Side-chain edits to a minibinder against a Solirubrobacter methyltransferase family protein

The starting design is a helical minibinder of 84 residues that rests its first and third helices against a methyltransferase family protein from Solirubrobacter. All structures and binding changes described here come from computational prediction, and none is measured.

Target sequence: MSAKRLCDVGKDKEGLSPFILGVMDDGAIQALRDLYSDLEIDGRVLDLGGHGYEHFEVPPDALVVLDGDESARLPYADAEFDDVVLLLGPPQKKPKQRLEDVARVLKPGGHLVCSFVGGADDAGRVRKLRQYFDGSPWFSGAESDLRTSLTGSGDRLWAVWATRRP

Starting binder sequence: MKKKVKETKKKLKELKEEHEEEFDKKAKELAEKGLLNSEEFNKVLDELIDEILEKNPDINPKHAYFFFRWKFLFKVKKYYKELQ

Predicted starting complex, target first:
């Protein structure tokens, strides 16, 4: 009942994604909405593995959602997007290759925000993402945070983000 | 340009606080009826947002819609669970 009706509610105004998602709890979704607002994610945004406009308190001007694509090269032009958001599923086999192509499609000065829902034992995954960004020729200013650890929920939102170099 | 997300969010939060009682009342009414279908939800939501936009013509209707849709849906779900 509710999950299907939630997906149907208010969808398709101006080409919005129909998925508000039952895969994240409401607290994790709100934490993600707060993070994107804090980072001022807006403009033309690429949403990799995300679930559409419901993850934004203030929707970006244009949202392009690509879900399930594991292609070596994203089907977008160089510097097409103002920001890129990447909601990670299970650990990827070759995350470096995907992140390098994200750098290609992301405008200089834009944010790449990587996030995932996981437990407290996911710090190693955050560390690996930080190591990639810290050594990257394409990204700078890496930061990480555990956004929902103080809520008492079973699930927590981990995030690592960085800025595309000039 | 990505200049006003925080400013827009702040304004929408202020409007949410100003209209909190009306949103709560309508969400409780929908939950009590057991009406979680998209037609009645959207009708009630649109009426609430239209009143706000009439008094605040500087607000982007798309921003208001997606901000209040999430908040209103959350309230309806909350009251619906409390009635179970």
């Amino acid at each position: 009942m509710s999950a299907k009706r939630l997906c149907d509610v208010g969808k398709d105004k101006e080409g919005l994604s129909p998925f508000i998602l039952g895969v994240m709890d409401d607290g994790a979704i709100q934490a993600l909405r707060d993070l994107y607002s804090d980072l001022e994610i807006d403009g033309r945004v690429l949403d990799l593995g995300g679930h559409g406009y419901e993850h934004f308190e203030v929707p970006p001007d244009a949202l392009v959602v690509l879900d399930g694509d594991e292609s070596a090269r994203l089907p977008y032009a160089d510097a097409e997007f103002d920001d890129v958001v990447l909601l990670l599923g299970p650990p990827q086999k070759k995350p470096k290759q995907r992140l390098e192509d994200v750098a290609r499609v992301l405008k200089p000065g834009g944010h790449l925000v990587c996030s995932f829902v996981g437990g407290a034992d996911d710090a190693g995954r955050v560390r690996k993402l930080r190591q990639y960004f810290d050594g990257s020729p394409w990204f700078s200013g890496a930061e990480s945070d555990l956004r929902t650890s103080l809520t008492g929920s079973g699930d927590r939102l981990w995030a690592v983000w960085a800025t595309r170099r000039p | 340009m990505k200049k006003k997300v925080k400013e827009t969010k702040k304004k929408l939060k202020e409007l949410k606080e100003e209209h909190e009682e009306e949103f709560d009342k309508k969400a409780k009414e929908l939950a009590e009826k057991g009406l979680l279908n998209s037609e009645e939800f959207n009708k009630v939501l649109d009426e609430l947002i239209d009143e706000i936009l009439e008094k605040n013509p500087d607000i982007n209707p798309k921003h208001a819609y997606f901000f209040f849709r999430w908040k209103f849906l959350f309230k309806v779900k909350k009251y619906y669970k409390e009635l179970q």

The binder's lysine-rich N-terminus and first helix face an acidic stretch of the target that includes D34, D38, E40 and D42. Its third helix lays aromatic side chains along the target's Y53 and P59 and against the helix bearing D26, Q30 and R33. Every edit is made in the binder, and each variant is built on and compared with the reference, the best design up to that point.

The first variant combines Y65->F and F66->K. Binder Y65 hydrogen-bonds to the backbone of target G10, while F66 lies against target L16, Y53 and P59. The pair is a large predicted loss for binding. No reliable pose emerges. Removing the hydroxyl and putting a charge on a largely nonpolar patch could each be responsible.

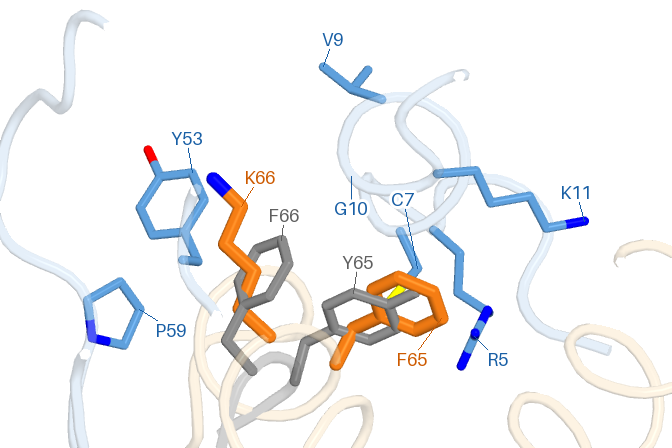
Y65->F and F66->K near target G10, Y53 and P59, with old side chains in gray, new ones in orange and target residues in blue. Each close-up shows one of several predicted models, with close polar atoms joined by dashes; the description keeps to bonds found in a majority of the models.

The next variant carries K6->H and F67->D. Binder K6 forms a salt bridge with target E40 and a hydrogen bond to the D38 backbone, and F67 rests on target E57. Predicted binding strength is far lower than for the reference. The binder cannot be placed with confidence. Histidine is shorter than lysine and mostly neutral, and aspartate would face a like charge, so either edit may contribute.

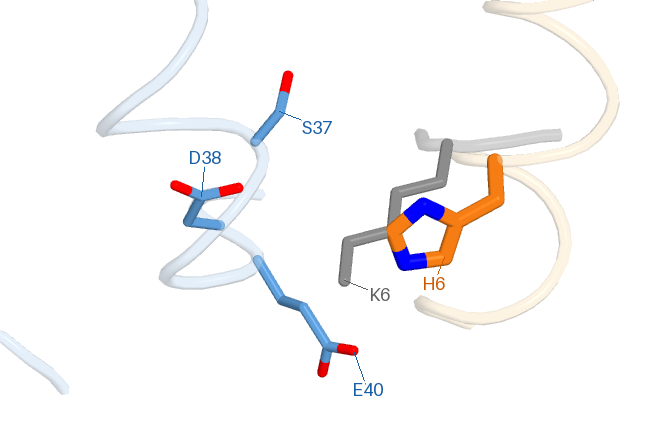
K6->H beside target S37, D38 and E40.

K2->E and K9->Q alter two binder lysines that pair with target D83 and D34, respectively. Together they underperform the reference by a wide margin in the prediction. No dependable pose results, plausibly because one positive charge is reversed and another removed opposite an acidic surface.

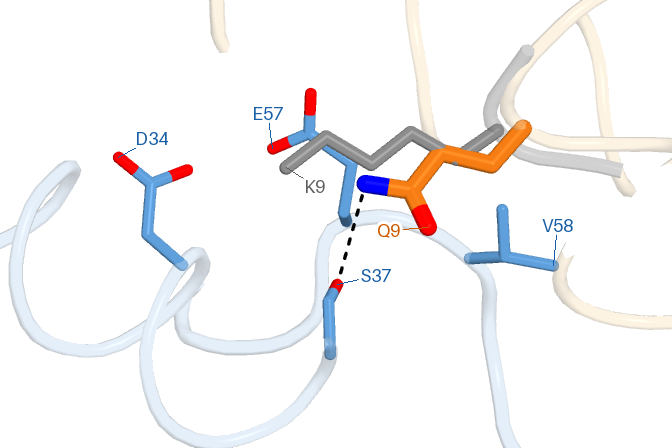
K9->Q near target D34, S37 and E57.

K2->Y, made alone, replaces the lysine that touches target D42 and pairs with D83. This variant is dropped, as it is expected to bind much worse. Its placement is again uncertain. The single edit suggests that position 2 needs its positive charge or flexibility, which also fits the glutamate result.

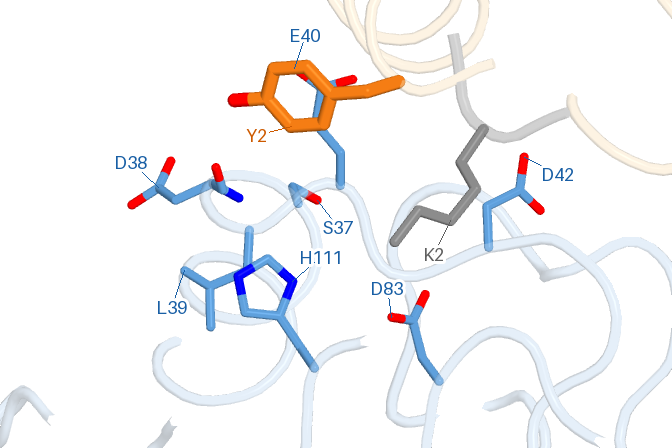
K2->Y, laid onto the earlier design's pose, near target E40, D42 and D83.

Another variant joins K3->E and K62->I. Binder K3 only grazes target E40, whereas K62 lies along target Y53 and P59. The model suggests that these edits strongly hinder recognition of the target. It finds no convincing pose. Added negative charge near the acidic stretch and a short, branched residue at position 62 are both possible causes.

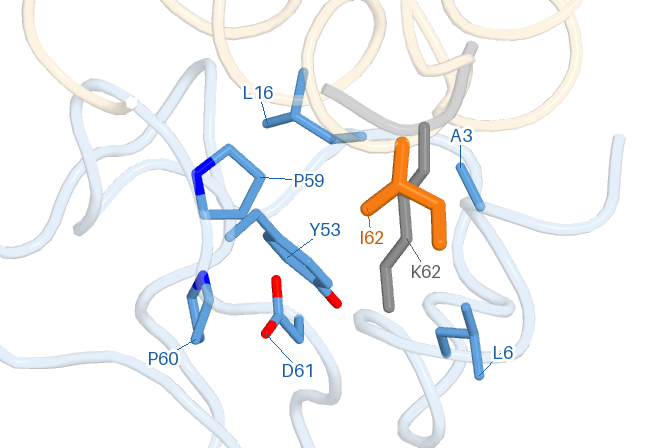
K62->I near target Y53, P59 and D61.

K4->R changes a first-helix lysine that makes only marginal contact with target E40. The edit is a predicted gain for binding, and the variant becomes the reference. The pose shifts, and binder R4 and K6 each gain a backbone hydrogen bond with E40. Arginine keeps the positive charge and may help seat the start of the helix more closely.

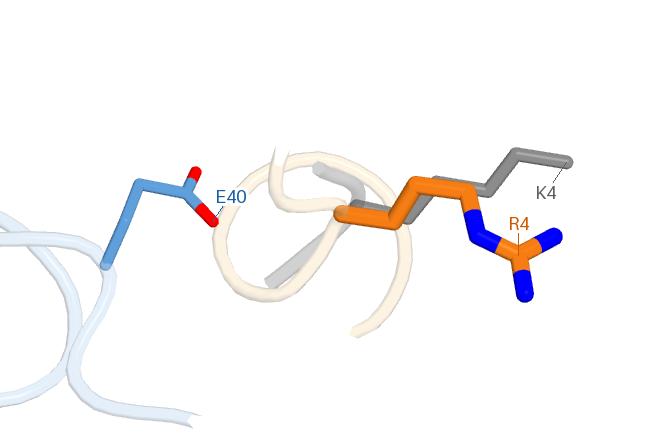
K4->R beside target E40.

K16->M and F66->Y follow. Binder K16 has no consistent target contact, and F66 sits against target Y53 and P59. Modelled binding strength is higher than for the reference, so both edits are carried forward. Y66 keeps the same partners, M16 stays out of the interface, and in the shifted pose binder L73 loses contact with target F19. These contacts do not explain the gain.

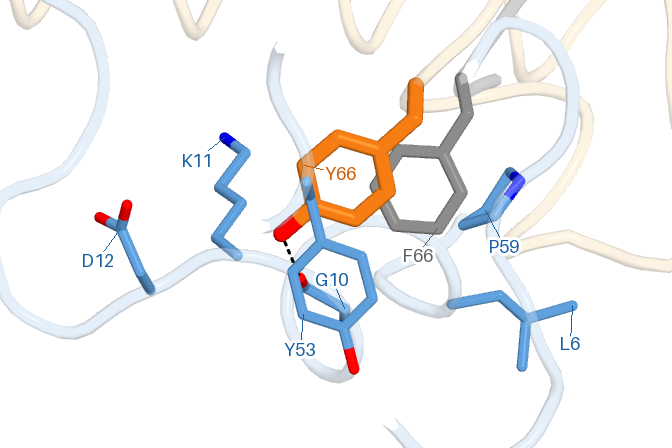
F66->Y near target K11, Y53 and P59.

The next variant reverts Y66->F and adds R69->K. Binder Y66 touches target Y53 and P59, while R69 touches target L16 and forms a salt bridge with E54. This pair is predicted to underperform the reference. F66 retains the ring contacts, but K69 finds no stable partner. As the pose moves, binder K62 loses a hydrogen bond to target Y53 and binder W70 leaves target D26. Arginine's longer reach probably matters, although the missing tyrosine hydroxyl may also count.

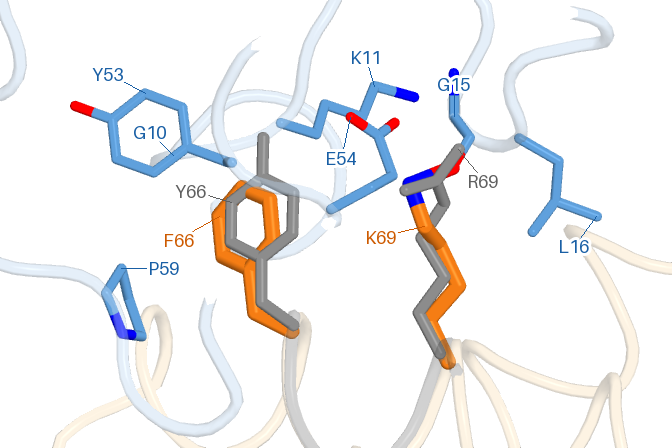
Y66->F and R69->K near target L16, Y53, E54 and P59.

F74->I and Y79->F both lie in the third helix, where F74 meets target D26 and Y79 has no regular target contact. The variant is expected to bind better and becomes the reference. I74 still meets D26, F79 remains outside the interface, and a shift in pose brings binder K77 against target F19. The smaller residue at 74 may permit that approach, but neither edit is isolated.

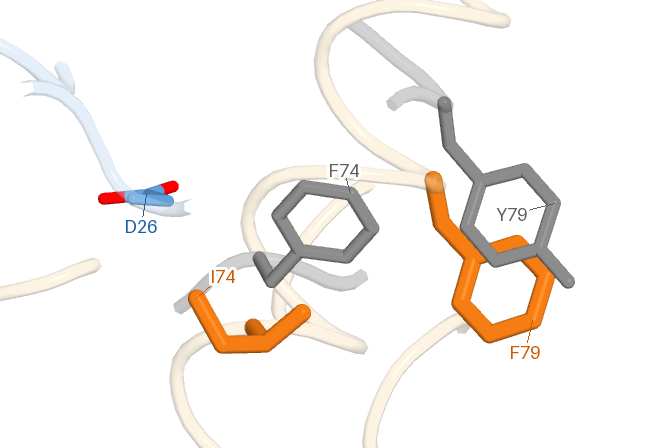
F74->I and Y79->F, with target D26.

K71->H and L73->A come next. Binder K71 hydrogen-bonds to target Q30 and pairs with E57, and L73 touches target P18. The model suggests that the edits enhance recognition, and both are retained. H71 hydrogen-bonds to E57, and A73 contacts both P18 and F19. In the adjusted pose, binder F41 reaches target F19 and binder W70 reaches P18, while binder R69 leaves target L16. Alanine plausibly makes room for this target loop, though histidine may share the credit.

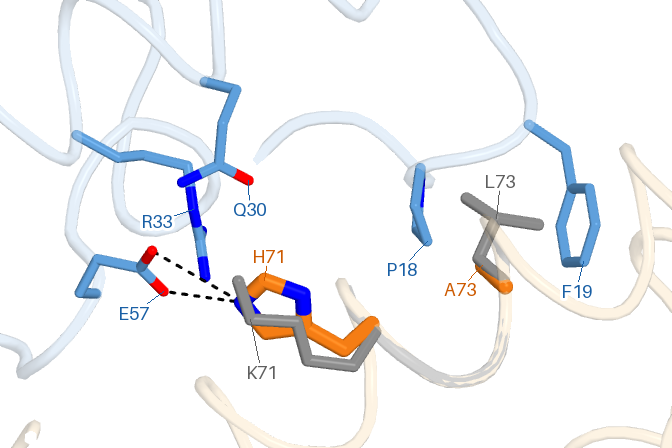
K71->H and L73->A, with the old binder laid onto the new pose, near target P18, F19, Q30 and E57.

N37->D alters a binder loop residue that hydrogen-bonds to target S17 and touches F19. The edit is predicted to be about neutral for binding, and the reference stands. Aspartate preserves both contacts, probably because it has nearly the same shape and can also accept a hydrogen bond.

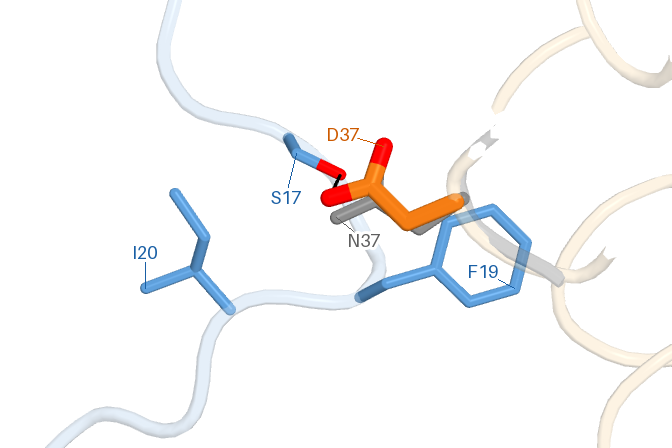
N37->D beside target S17, F19 and I20.

R69->M and W70->L change adjacent binder residues. R69 touches target P18 and pairs with E54, while W70 spans target P18, D26, I29 and R33 and hydrogen-bonds to Q30. Computed binding strength falls far below that of the reference. The binder moves, leaving M69 against target F19 and L70 against R33 and E57. Its first helix gains some contacts, but binder K6 loses its bonds to the target's D38 backbone and E40 side chain. The likely cost is that methionine cannot form the salt bridge and leucine lacks tryptophan's broad ring and hydrogen-bond donor.

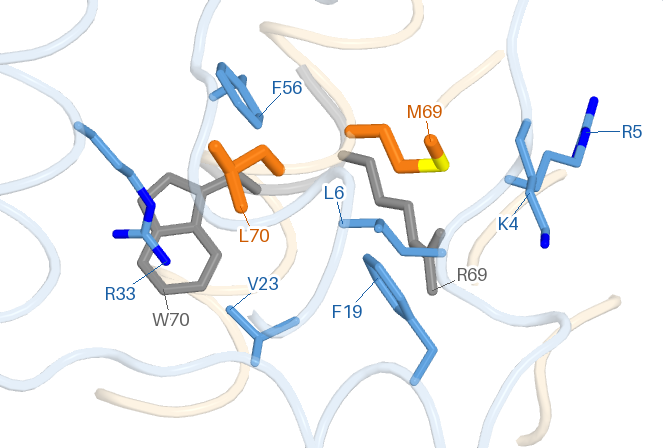
R69->M and W70->L near target F19, V23, R33 and F56.

In the following variant, K9->L accompanies N37->S. Binder K9 pairs with target D34 and touches E57, and N37 engages target S17 and F19. The combination underperforms the reference in the prediction. L9 keeps only the E57 contact, S37 merely brushes target K4, and the displaced pose weakens the contacts of binder K2 and K6 with target E40. Both the lost charge and serine's shorter reach may matter.

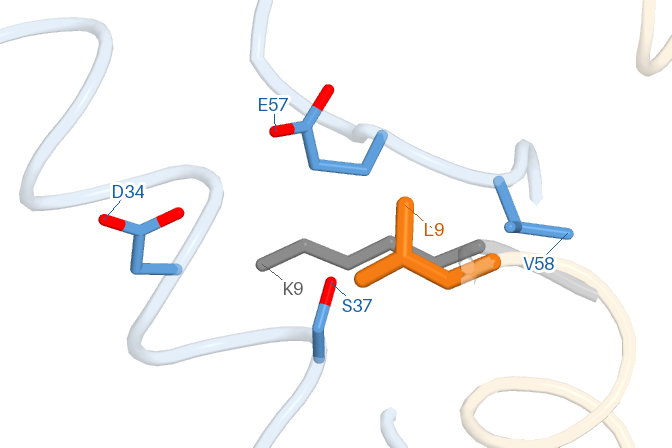
K9->L near target D34, S37 and E57.

A73->L and K77->P affect the binder surface facing target P18 and F19. A73 touches both, while K77 hydrogen-bonds to the P18 backbone, lies against F19 and pairs with target D26. The variant is expected to bind much worse and is set aside. L73 has no lasting contact and P77 only skims target L16. The pose changes, taking binder L36 and F41 off target F19. Proline probably distorts the helix besides removing lysine's bonds, and leucine may crowd the target loop.

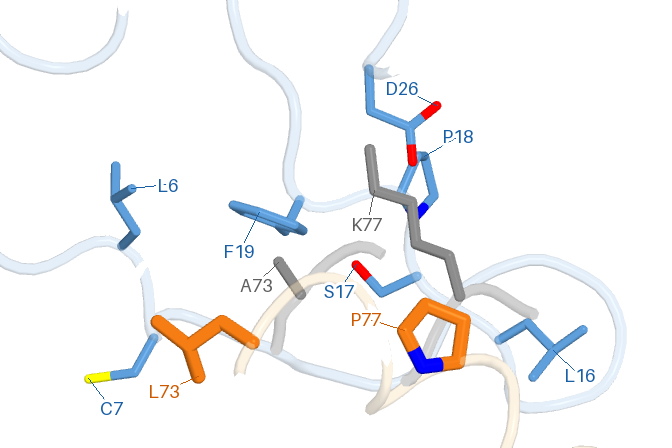
A73->L and K77->P near target L16, P18, F19 and D26.

F41->M and K77->V replace two binder residues that flank target F19, with K77 also bonding to target P18 and D26. The model suggests that they hinder recognition. M41 loses its target contact and V77 keeps only F19. With the shift in pose, binder L36 also leaves F19 and binder R69 parts from target E54. Valine, like proline, cannot supply lysine's polar bonds, though loss of the ring at 41 could contribute too.

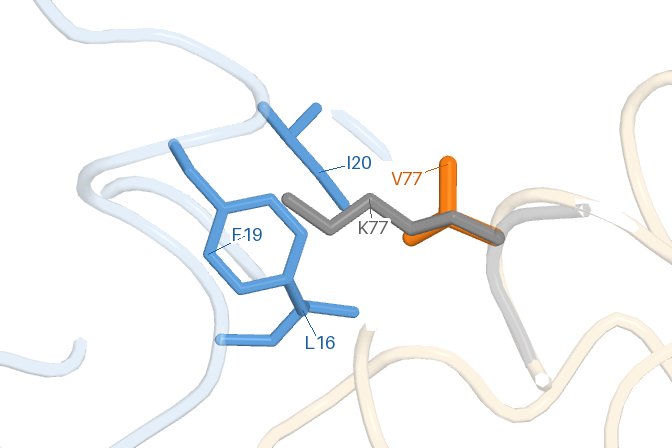
K77->V, with the old binder laid onto the new pose, near target L16, F19 and I20.

D50->F is paired with H71->D. Binder D50, in the second helix, has no persistent target contact, and H71 hydrogen-bonds to target E57. The pair is a large predicted loss for binding. F50 scarcely reaches target S2 and L6, and D71 only grazes target Q30. Binder K9 gains a salt bridge with target E57, but binder R4 loses its backbone hydrogen bond with target E40. Repulsion between D71 and E57 is a likely cause, although an effect of F50 cannot be excluded.

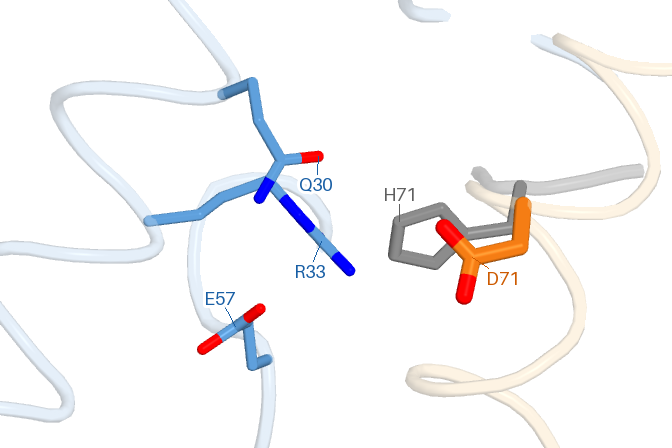
H71->D near target Q30, R33 and E57.

The best design overall carries K4->R, K16->M, F66->Y, K71->H, L73->A, F74->I and Y79->F. It is predicted to bind far better than the starting design, and its interface is modelled with confidence.

Final binder sequence: MKKRVKETKKKLKELMEEHEEEFDKKAKELAEKGLLNSEEFNKVLDELIDEILEKNPDINPKHAYYFFRWHFAIKVKKFYKELQ

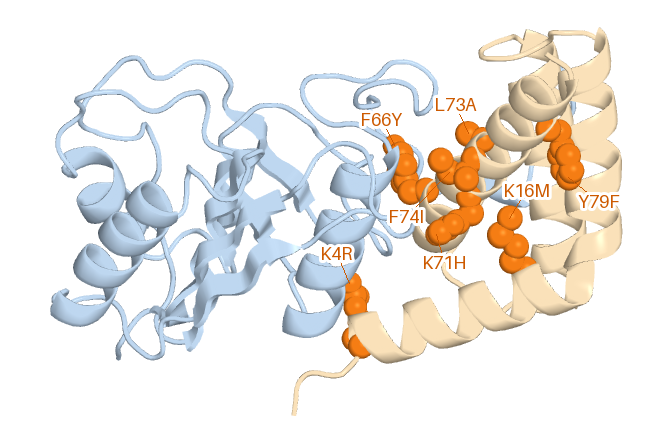
The final complex, with the target in pale blue, the binder in pale orange and side chains that differ from the start as orange spheres.

The predictions favor a positively charged binder N-terminus against the target's acidic stretch. In the final design, binder K2 pairs with target D83, R4 with D42 and D61, K6 with E40, and K9 with D34. Single edits support positions 2 and 4, whereas most other preferences are inferred from paired edits.

In the binder's third helix, the predictions favor K62 and an aromatic residue at 66 against target Y53 and P59, arginine at 69 for target E54, tryptophan at 70 across the target helix around Q30, and a hydrogen-bond donor such as histidine at 71 for target E57. Target F19 is best surrounded by the nonpolar binder residues L36, F41 and V76, a small residue at 73, and a lysine at 77 that also reaches target D26. Binder position 37 accepts asparagine or aspartate opposite target S17. The predictions disfavor acidic residues facing the target's carboxylates, removal of the lysine and arginine salt bridges, a smaller residue at 70, and proline in the third helix.